# Side-chain edits in an antibody Fv modelled against a DUF2188 protein

The target is a DUF2188 domain-containing protein from Hyphomicrobiales.

Target sequence: MTKFDYTIEAGLFPGKKSLRSQGVRYKRFETAAEAVRFAIEEMPSSQLRGSVMEVDEARFDDKQIRVLYDSCDFPLSRR

Starting Fv, numbered sequentially along each chain: VH: QVQLKESGPGLVAPSQSLSITCTVSGFPLTRGLIHWVRQPPGKGLEWLGVILLGGFTFYNSALMSRLSINRDNSKSQVFLKLNSLQTDDTAIYYCARDTRLDSFAADYWGQGTLVTVSA VL: DIQMTQSPASLSASVGETVTITCRASENIENDLAWYQHKQGKSPQLLVYNANNLEEGVPSRFSGSGSGTQFSLKINSLQPEDFGSYYCQHIYSFPFTFGGGTKLEIK

The predicted pose of the binder on its target:
């Protein structure tokens, strides 16, 4: 089974509803692990819902980000 | 070495569509953002849009109903399409790369391609 | 959308002078501002990113300053190659709008 690579660059932004969405602040992280931790530990719940994480050509919604955070393979310390 | 080169049609009639290809080398399209910028004659720079690491796009608000950006990672190409051309879409069109984690400033630019919209 | 108001629109100066170009953002953009030089017939060139970080290879006579809504680009001891157009751009949130530009001409 292919494991998720927590070590590669990731981008994270609030949910894109349409091409008319404005004010979106995209953040980039050296590693996907940092993006996952930021999303779960630092983003307000209202912004996390509908967020998208991009890793290579793959996209992850807030529920999938939660799964990656809760995984026993998650490589960073949780608070 | 990072290089970007725009290839476009030169002259296009009003009401038609514009297609420009940005061919990149020296980096994979999944490791940098590609922005599109234009400059109409005698005017300033205008940001048109961006394609993100995973292929999502964001556009200039005034143009978003007519504009699309797509890419083909295997060919290292990014495509700009602008529909329903008007003469004021005449401009030099640029693609540019940004890769910094803590900034969106574009460090490498193509040479630009002039597109003239004329009847 | 965040509007960038750049001034002056044009500026005449002599070689050796010091000039300052300003940009005002319509809302707080922290330090997320870039400055570009654009000479006719050339591609834009990045000078400054994140308000005050000088891009590699850009001469130290260029400097950026400011935060929030007020920003400046300063060029000390102008050289013949510095004449051309200058643009600020916010890089805070999409869309990334440019200022209207400043044409710097030889006096």
């Amino acid at each position: 089974m292919t494991k998720f690579d927590y070590t590669i660059e990731a981008g994270l932004f609030p949910g894109k509803k349409s091409l008319r969405s404005q004010g979106v602040r995209y953040k980039r992280f050296e590693t996907a692990a940092e993006a996952v931790r930021f999303a779960i530990e630092e983003m307000p719940s209202s912004q996390l819902r509908g967020s998208v994480m991009e890793v290579d050509e793959a996209r992850f919604d807030d529920k999938q980000i939660r799964v990656l955070y809760d995984s026993c393979d998650f490589p960073l310390s949780r608070r | 070495q990072v290089q970007l080169k725009e290839s476009g049609p030169g002259l296009v009639a009003p009401s038609q569509s514009l297609s420009i290809t940005c061919t990149v080398s020296g980096f994979p399209l999944t490791r940098g953002l590609i922005h599109w910028v234009r400059q109409p004659p005698g005017k300033g720079l205008e940001w048109l849009g961006v394609i993100l690491l995973g292929g999502f796009t964001f556009y200039n608000s005034a143009l978003m109903s007519r504009l699309s950006i797509n890419r083909d990672n295997s060919k290292s190409q990014v495509f700009l399409k602008l529909n329903s051309l008007q003469t004021d879409d005449t401009a030099i069109y640029y693609c540019a790369r940004d890769t910094r984690l803590d900034s969106f400033a574009a460090d490498y630019w193509g040479q630009g391609t002039l597109v003239t919209v004329s009847a | 959308d965040i509007q960038m108001t750049q001034s002056p629109a044009s500026l005449s100066a002599s070689v050796g002078e010091t000039v300052t170009i300003t940009c005002r953002a319509s809302e707080n953009i922290e330090n997320d501002l870039a400055w570009y030089q654009h000479k006719q017939g050339k591609s834009p060139q990045l000078l400054v990113y994140n308000a005050n970080n000088l891009e590699e290879g850009v001469p130290s006579r260029f400097s950026g300053s400011g935060s929030g809504t007020q920003f400046s680009l300063k060029i000390n001891s102008l050289q013949p190659e510095d004449f051309g157009s200058y643009y600020c751009q916010h890089i805070y949130s999409f869309p990334f709008t440019f200022g209207g530009g400043t044409k710097l001409e030889i006096k």

All structures and changes in binding described here are predictions, not measurements.

## Trial 1. Heavy-chain Leu53Ile

Leu53, in CDR-H2, lies against target Glu9 and Arg28, and its backbone hydrogen-bonds to target Glu54. With isoleucine in its place, the modelled interaction is essentially unchanged, and the starting design is retained. Ile53 touches only Glu9, while heavy-chain Phe56 reaches target Leu19 and heavy-chain Asp98 gains a backbone hydrogen bond to Arg28. Gains and losses may roughly cancel.

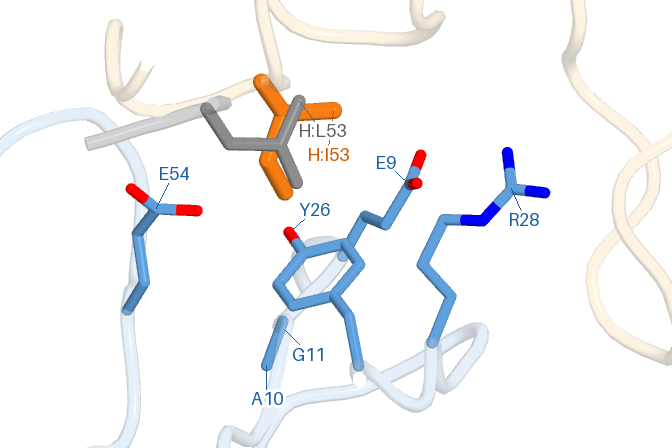
Heavy-chain Leu53Ile near target Glu9, Arg28 and Glu54, with the old side chain gray, the new one orange and target residues blue. Each close-up shows one of several predicted models, with close polar atoms joined by dashes; only those that persist from model to model count as bonds in the text.

## Trial 2. Heavy-chain Phe104Asn

The ring of Phe104, in CDR-H3, rests on target Tyr26 and Arg28. The calculation strongly favors asparagine, and this variant becomes the best design so far. Asn104 hydrogen-bonds to Arg28, and the backbones of heavy-chain Gly55 and Asp98 gain hydrogen bonds to target Glu54 and Arg28, respectively. A small amide probably suits the arginine's polar end better than a bulky ring does.

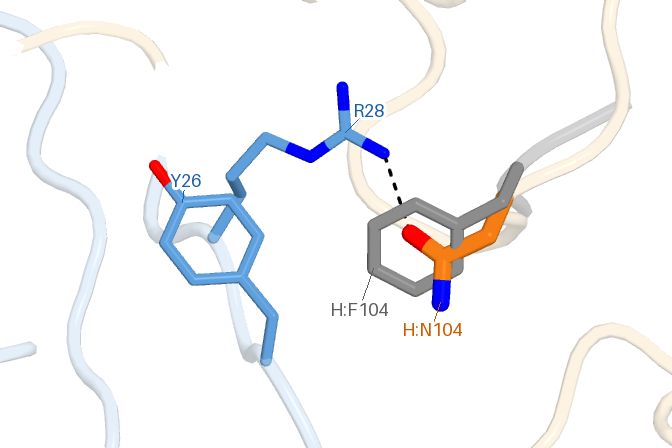
Heavy-chain Phe104Asn beside target Tyr26 and Arg28.

## Trial 3. Heavy-chain Ser103Glu

Ser103, also in CDR-H3, meets target Arg28 through a backbone hydrogen bond. The glutamate variant is expected to be a much weaker binder, and serine stays. That bond survives, but no salt bridge forms, and heavy-chain Gly55 and Phe56 lose contact with target Glu54 and Val52, respectively. A longer side chain with an unpaired charge may disturb the loop.

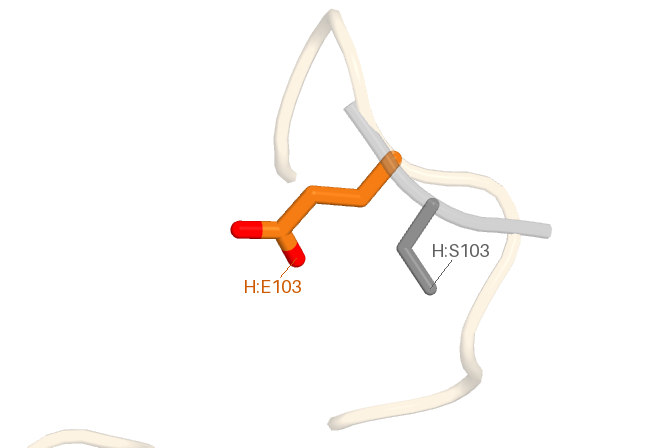
Heavy-chain Ser103Glu, with no target residue close enough to be drawn.

## Trial 4. Heavy-chain Gly54Asn/Arg100Trp and light-chain Tyr92Asp

The backbone of Gly54 hydrogen-bonds to target Glu54 and Arg59, and that of Arg100 to target Arg28. Tyr92, in CDR-L3, both lies against and hydrogen-bonds to target Arg25. The predicted effect is strongly negative, and the edits are dropped. No reliable binding arrangement emerges, so neither new contacts nor individual blame can be assigned.

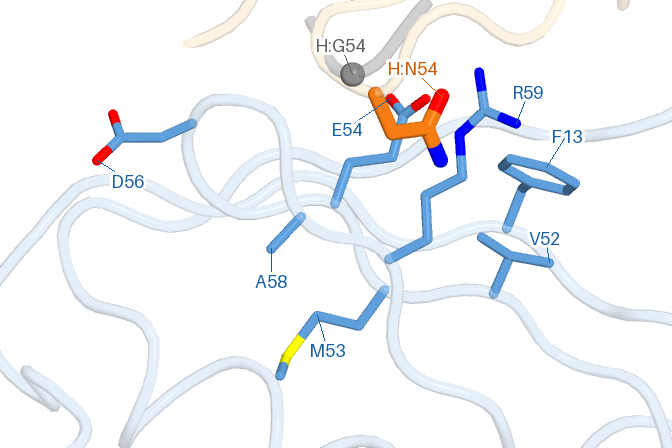
Heavy-chain Gly54Asn laid onto the earlier design's pose, near target Glu54, Asp56 and Arg59.

## Trial 5. Heavy-chain Leu52Tyr/Gly55Arg/Phe56Tyr

In CDR-H2, Leu52 touches target Phe13 and Tyr26, and Phe56 covers target Phe13, Val52, Glu54 and Arg59. The backbones of Gly55 and Phe56 hydrogen-bond to Glu54. This combination is heavily disfavored by the calculation and is discarded. Its placement on the target is uncertain. Added bulk and polarity might crowd the loop, but no single edit is isolated.

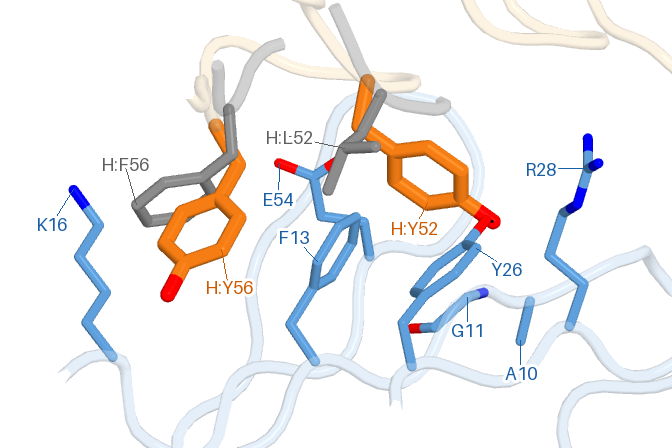
Heavy-chain Leu52Tyr/Phe56Tyr near target Phe13, Tyr26 and Glu54.

## Trial 6. Heavy-chain Arg100Asp and light-chain Ser93Trp/Phe94Asn

Arg100 makes its backbone hydrogen bond to target Arg28. In CDR-L3, Ser93 touches target Gly23, while Phe94 rests on target Val24 and Tyr26 and pairs backbone to backbone with Val24. A far weaker binder is expected, so the best design so far stands. The complex cannot be modelled with confidence, and the charge reversal, added bulk and lost Phe94 ring are all possible causes.

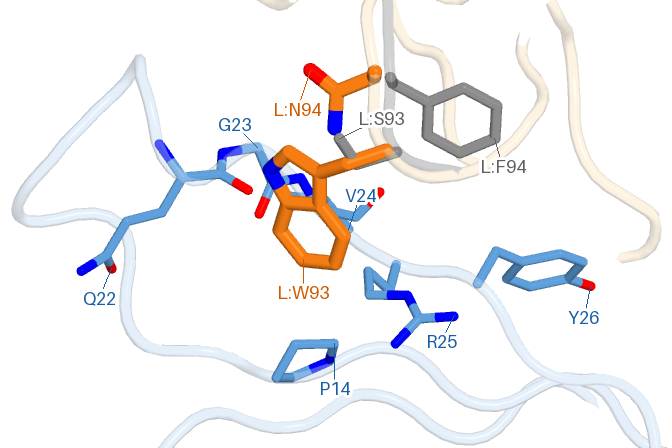
Light-chain Ser93Trp/Phe94Asn laid onto the earlier design's pose, near target Gly23, Val24 and Tyr26.

## Trial 7. Heavy-chain Phe56Leu

Phe56 spans target Phe13, Val52, Glu54 and Arg59 on the target's strands. With leucine the modelled interaction gets weaker, and phenylalanine is kept. Leu56 still touches Phe13 and Arg59 but no longer Val52 or Glu54, and heavy-chain Gly55 loses its hydrogen bond. Hydrophobicity alone seems insufficient where a broad ring can cover the whole patch.

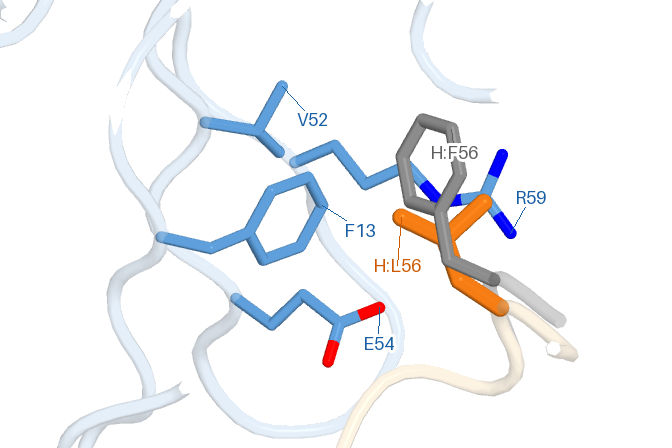
Heavy-chain Phe56Leu with target Phe13, Val52, Glu54 and Arg59.

## Trial 8. Heavy-chain Leu53Lys

This edit puts a positive charge where Leu53 contacts target Glu9, Arg28 and Glu54. The predicted effect is neutral, and leucine remains. Lys53 forms a salt bridge with Glu9 but gives up the other contacts. As with isoleucine, the position appears to tolerate an exchange of interactions without profiting from it.

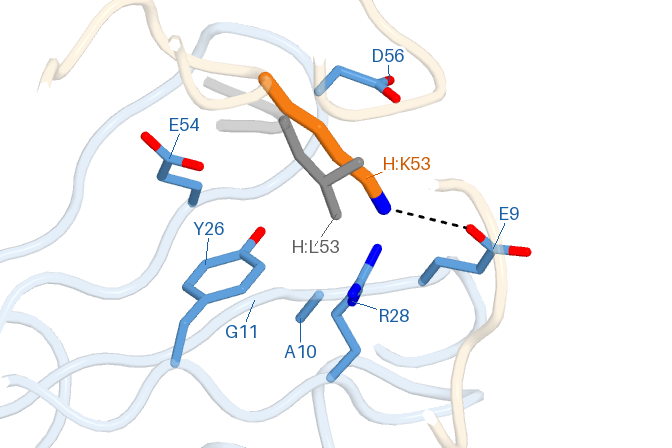
Heavy-chain Leu53Lys near target Glu9, Arg28 and Glu54.

## Trial 9. Light-chain Ser93Asp

Ser93 touches only Gly23, in a target loop that also carries Arg25. Aspartate is disfavored by the calculation and is not adopted. Asp93 extends the contact to target Val24 and Arg25 without forming a salt bridge, and light-chain Tyr92 loses a hydrogen bond to Arg25. The carboxylate may disturb the arginine's existing partners.

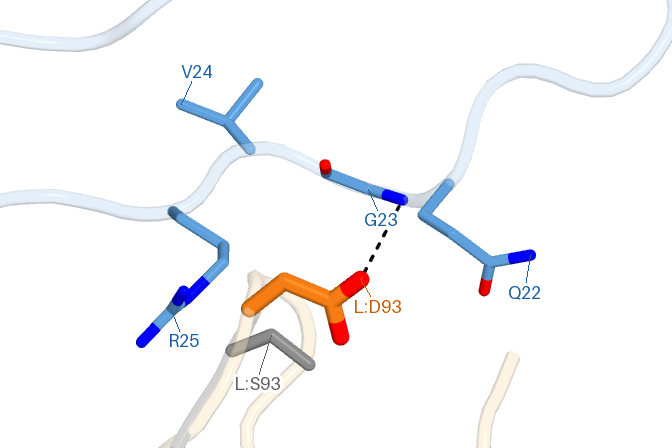
Light-chain Ser93Asp beside target Gly23, Val24 and Arg25.

## Trial 10. Light-chain Ser93Lys

The same serine, against target Gly23, now takes the opposite charge. The predicted effect is negative, so serine is retained. Lys93 touches Gly23 and the like-charged Arg25, while heavy-chain Gly55 and Phe56 lose contacts with target Glu54. Since both charges fare poorly, the position may prefer a small, neutral residue.

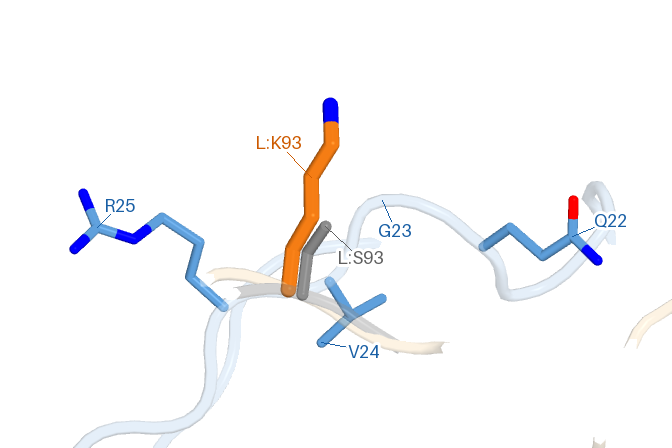
Light-chain Ser93Lys beside target Gly23 and Arg25.

## Trial 11. Heavy-chain Gly55Asn

Gly55, in CDR-H2, hydrogen-bonds to target Glu54 through its backbone. The modelled interaction becomes much weaker with asparagine, and the edit is set aside. Asn55 only grazes target Glu54 and Arg59, and heavy-chain Leu53 and Asp98 lose contacts with target Arg28. Glycine may allow a backbone shape or close approach that a side chain hinders.

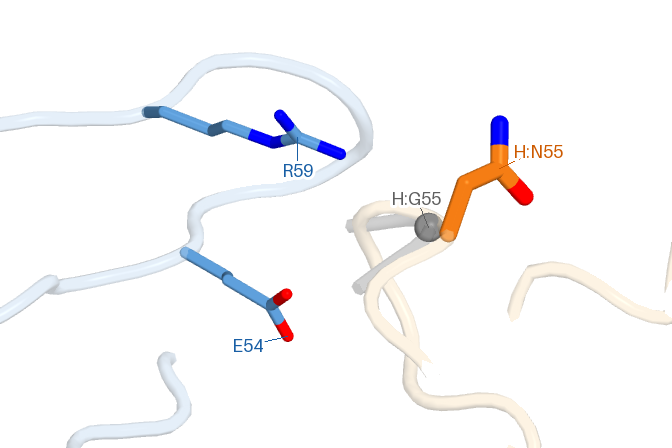
Heavy-chain Gly55Asn near target Glu54 and Arg59.

## Trial 12. Heavy-chain Leu33Met

Leu33, in CDR-H1, sits against target Tyr26 and Arg28. The calculation strongly disfavors methionine, leaving leucine in place. Met33 keeps only Tyr26, and heavy-chain Leu53, Gly55 and Leu101 also lose contacts. Branched leucine probably fills this central space and supports the neighboring loops better than a flexible, linear side chain.

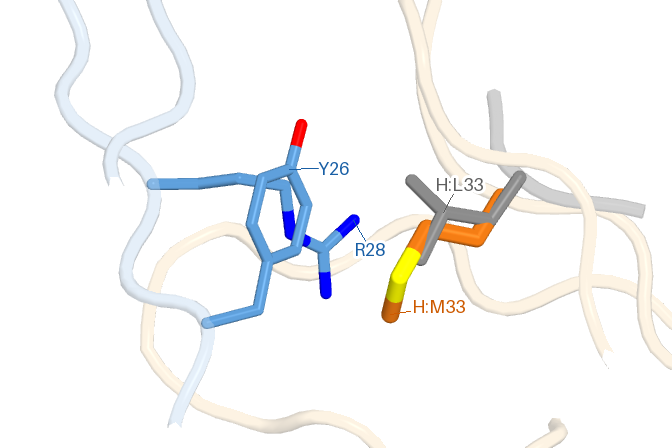
Heavy-chain Leu33Met with target Tyr26 and Arg28.

## Trial 13. Heavy-chain Gly54Lys

Gly54 offers backbone hydrogen bonds to target Glu54 and Arg59, close to the acidic Asp56 and Glu57 of the target. The lysine variant is expected to be a weaker binder and is not kept. Lys54 touches Asp56 without a salt bridge and loses those bonds, while heavy-chain Phe56 leaves target Phe13 and Val52. The long side chain seems to displace CDR-H2, a cost that new light-chain contacts with target Lys17 do not repay.

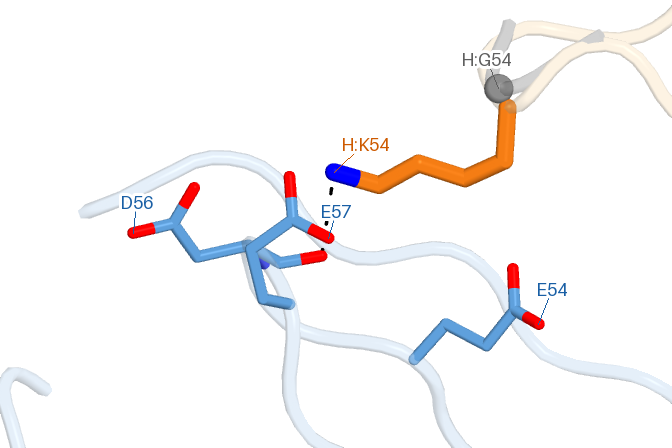
Heavy-chain Gly54Lys, with the old binder laid onto the new pose, near target Glu54, Asp56 and Glu57.

## Trial 14. Heavy-chain Gly54Ala

Here the glycine bonded to target Glu54 and Arg59 receives a methyl group. The modelled interaction gets stronger, and Ala54 joins Asn104 in the best design so far. Alanine preserves the backbone bonds and adds packing against target Glu54 and Glu57, while heavy-chain Leu53 also settles against Glu54. There appears to be room for a methyl group, though not for lysine.

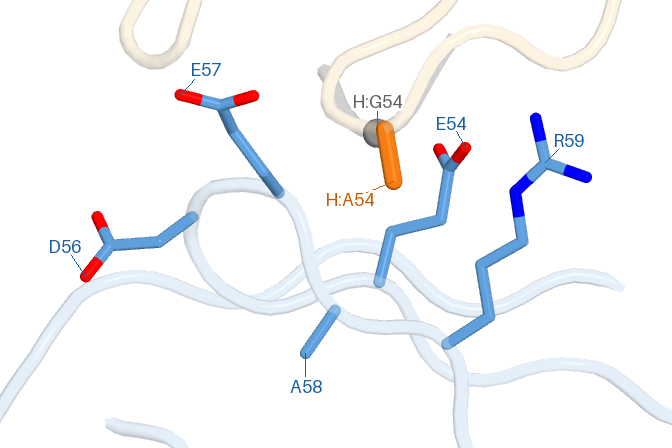
Heavy-chain Gly54Ala with target Glu54, Glu57 and Arg59.

## Trial 15. Heavy-chain Phe58Leu

Phe58, in CDR-H2, bridges target Phe13 and Val24. Leucine has a large negative predicted effect and is rejected. Leu58 reaches only Val24, with no other change in contacts. The likely cost is the lost aromatic packing against Phe13.

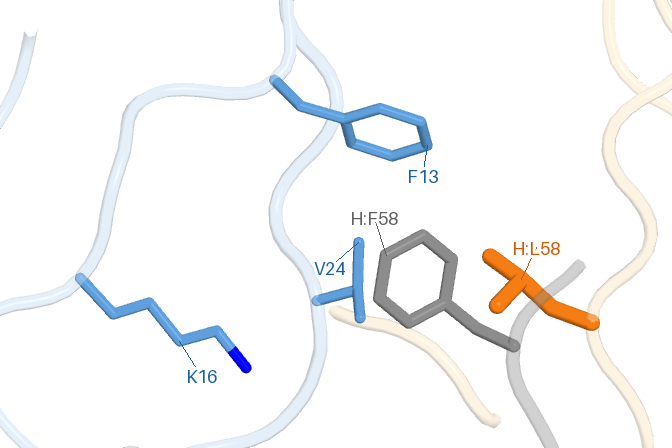
Heavy-chain Phe58Leu near target Phe13 and Val24.

## Trial 16. Heavy-chain Phe56Met/Asn104Leu and light-chain Ser93Ala

Phe56 covers target Phe13, Val52, Glu54 and Arg59, Asn104 hydrogen-bonds to target Arg28, and Ser93 touches target Gly23. Together the edits make the modelled interaction far weaker, and the variant is dropped. Met56 retains only Phe13 and Arg59, Leu104 trades the hydrogen bond for contact with target Tyr26, and Ala93 stays on Gly23. Heavy-chain Leu33, Leu53 and Asp98 also lose contacts with Arg28. The heavy-chain losses echo earlier trials, but their shares cannot be separated.

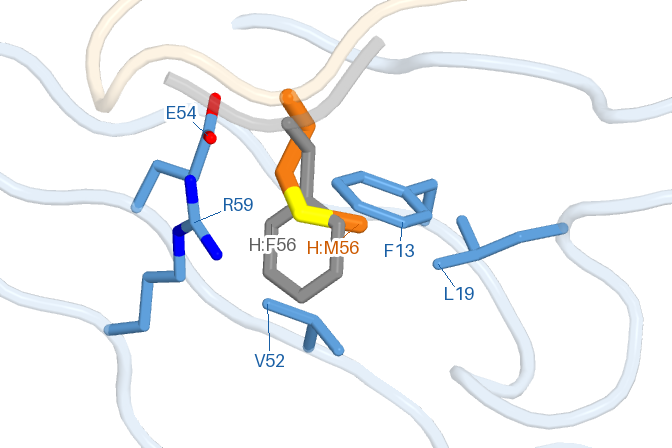
Heavy-chain Phe56Met with target Phe13, Val52, Glu54 and Arg59.

## Trial 17. Light-chain Ser93Ala

On its own, this edit removes the hydroxyl from the serine beside target Gly23. The calculation is indifferent to it, and the best design so far is unchanged. Ala93 keeps the Gly23 contact, suggesting that small size matters more than the hydroxyl. The loss in trial 16 therefore probably arises in the heavy chain.

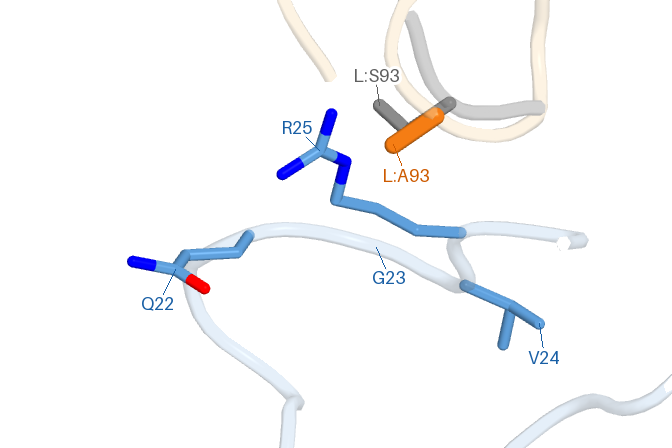
Light-chain Ser93Ala beside target Gly23.

## Trial 18. Heavy-chain Leu101Val and light-chain Asp32Glu/Ser93Ala

Leu101, in CDR-H3, lies against target Glu9, Phe29 and Glu30. Asp32, in CDR-L1, forms a salt bridge with target Arg25, and Ser93 touches target Gly23. The predicted effect is positive, and all three edits are carried forward. Val101 keeps leucine's contacts and adds target Arg28, Glu32 maintains the salt bridge, and Ala93 remains on Gly23, although light-chain Tyr92 loses its backbone bond to Arg25. Since Ala93 alone is neutral, the gain plausibly comes from valine's compact fit, glutamate's longer reach or the combination.

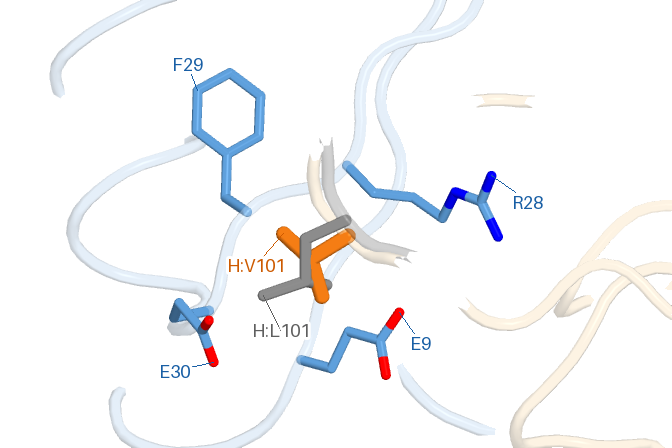
Heavy-chain Leu101Val with target Glu9, Arg28, Phe29 and Glu30.

## The resulting design and the target's preferences

The best design overall carries heavy-chain Gly54Ala/Leu101Val/Phe104Asn and light-chain Asp32Glu/Ser93Ala. Its interface is modelled with confidence, and it is expected to be a much stronger binder than the starting Fv.

Final sequence: VH: QVQLKESGPGLVAPSQSLSITCTVSGFPLTRGLIHWVRQPPGKGLEWLGVILLAGFTFYNSALMSRLSINRDNSKSQVFLKLNSLQTDDTAIYYCARDTRVDSNAADYWGQGTLVTVSA VL: DIQMTQSPASLSASVGETVTITCRASENIENELAWYQHKQGKSPQLLVYNANNLEEGVPSRFSGSGSGTQFSLKINSLQPEDFGSYYCQHIYAFPFTFGGGTKLEIK

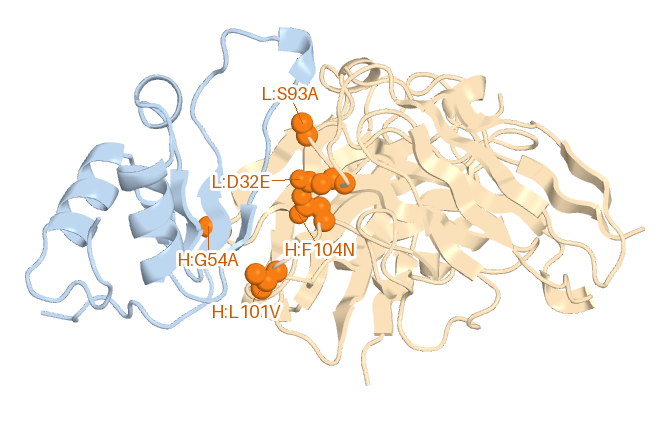
The final complex, with the target pale blue, the binder pale orange and side chains that differ from the start as orange spheres.

Around target Tyr26 and Arg28, the predictions favor leucine at heavy-chain 33 and a small hydrogen-bonding amide at 104. Heavy-chain Asp98 supplies a salt bridge to Arg28, and the CDR-H3 backbone adds hydrogen bonds. Serine is preferred to glutamate at heavy-chain 103, and compact valine is accommodated at 101.

Against target Phe13, they favor aromatic rings at heavy-chain 56 and 58, where leucine covers too little. Near target Glu54 and Arg59, they favor alanine at heavy-chain 54 and glycine at 55, small residues that let the backbone approach. Heavy-chain 53 is more permissive.

In the final model, target Arg25 is held by light-chain Glu30, Glu32 and Tyr92, while light-chain Phe94 covers target Val24 and Tyr26, though none of these is tested alone. Light-chain 93 is best kept small and neutral.

The predictions argue against shrinking the CDR-H2 rings, crowding close backbone contacts, or adding a charge merely because an opposite one lies nearby.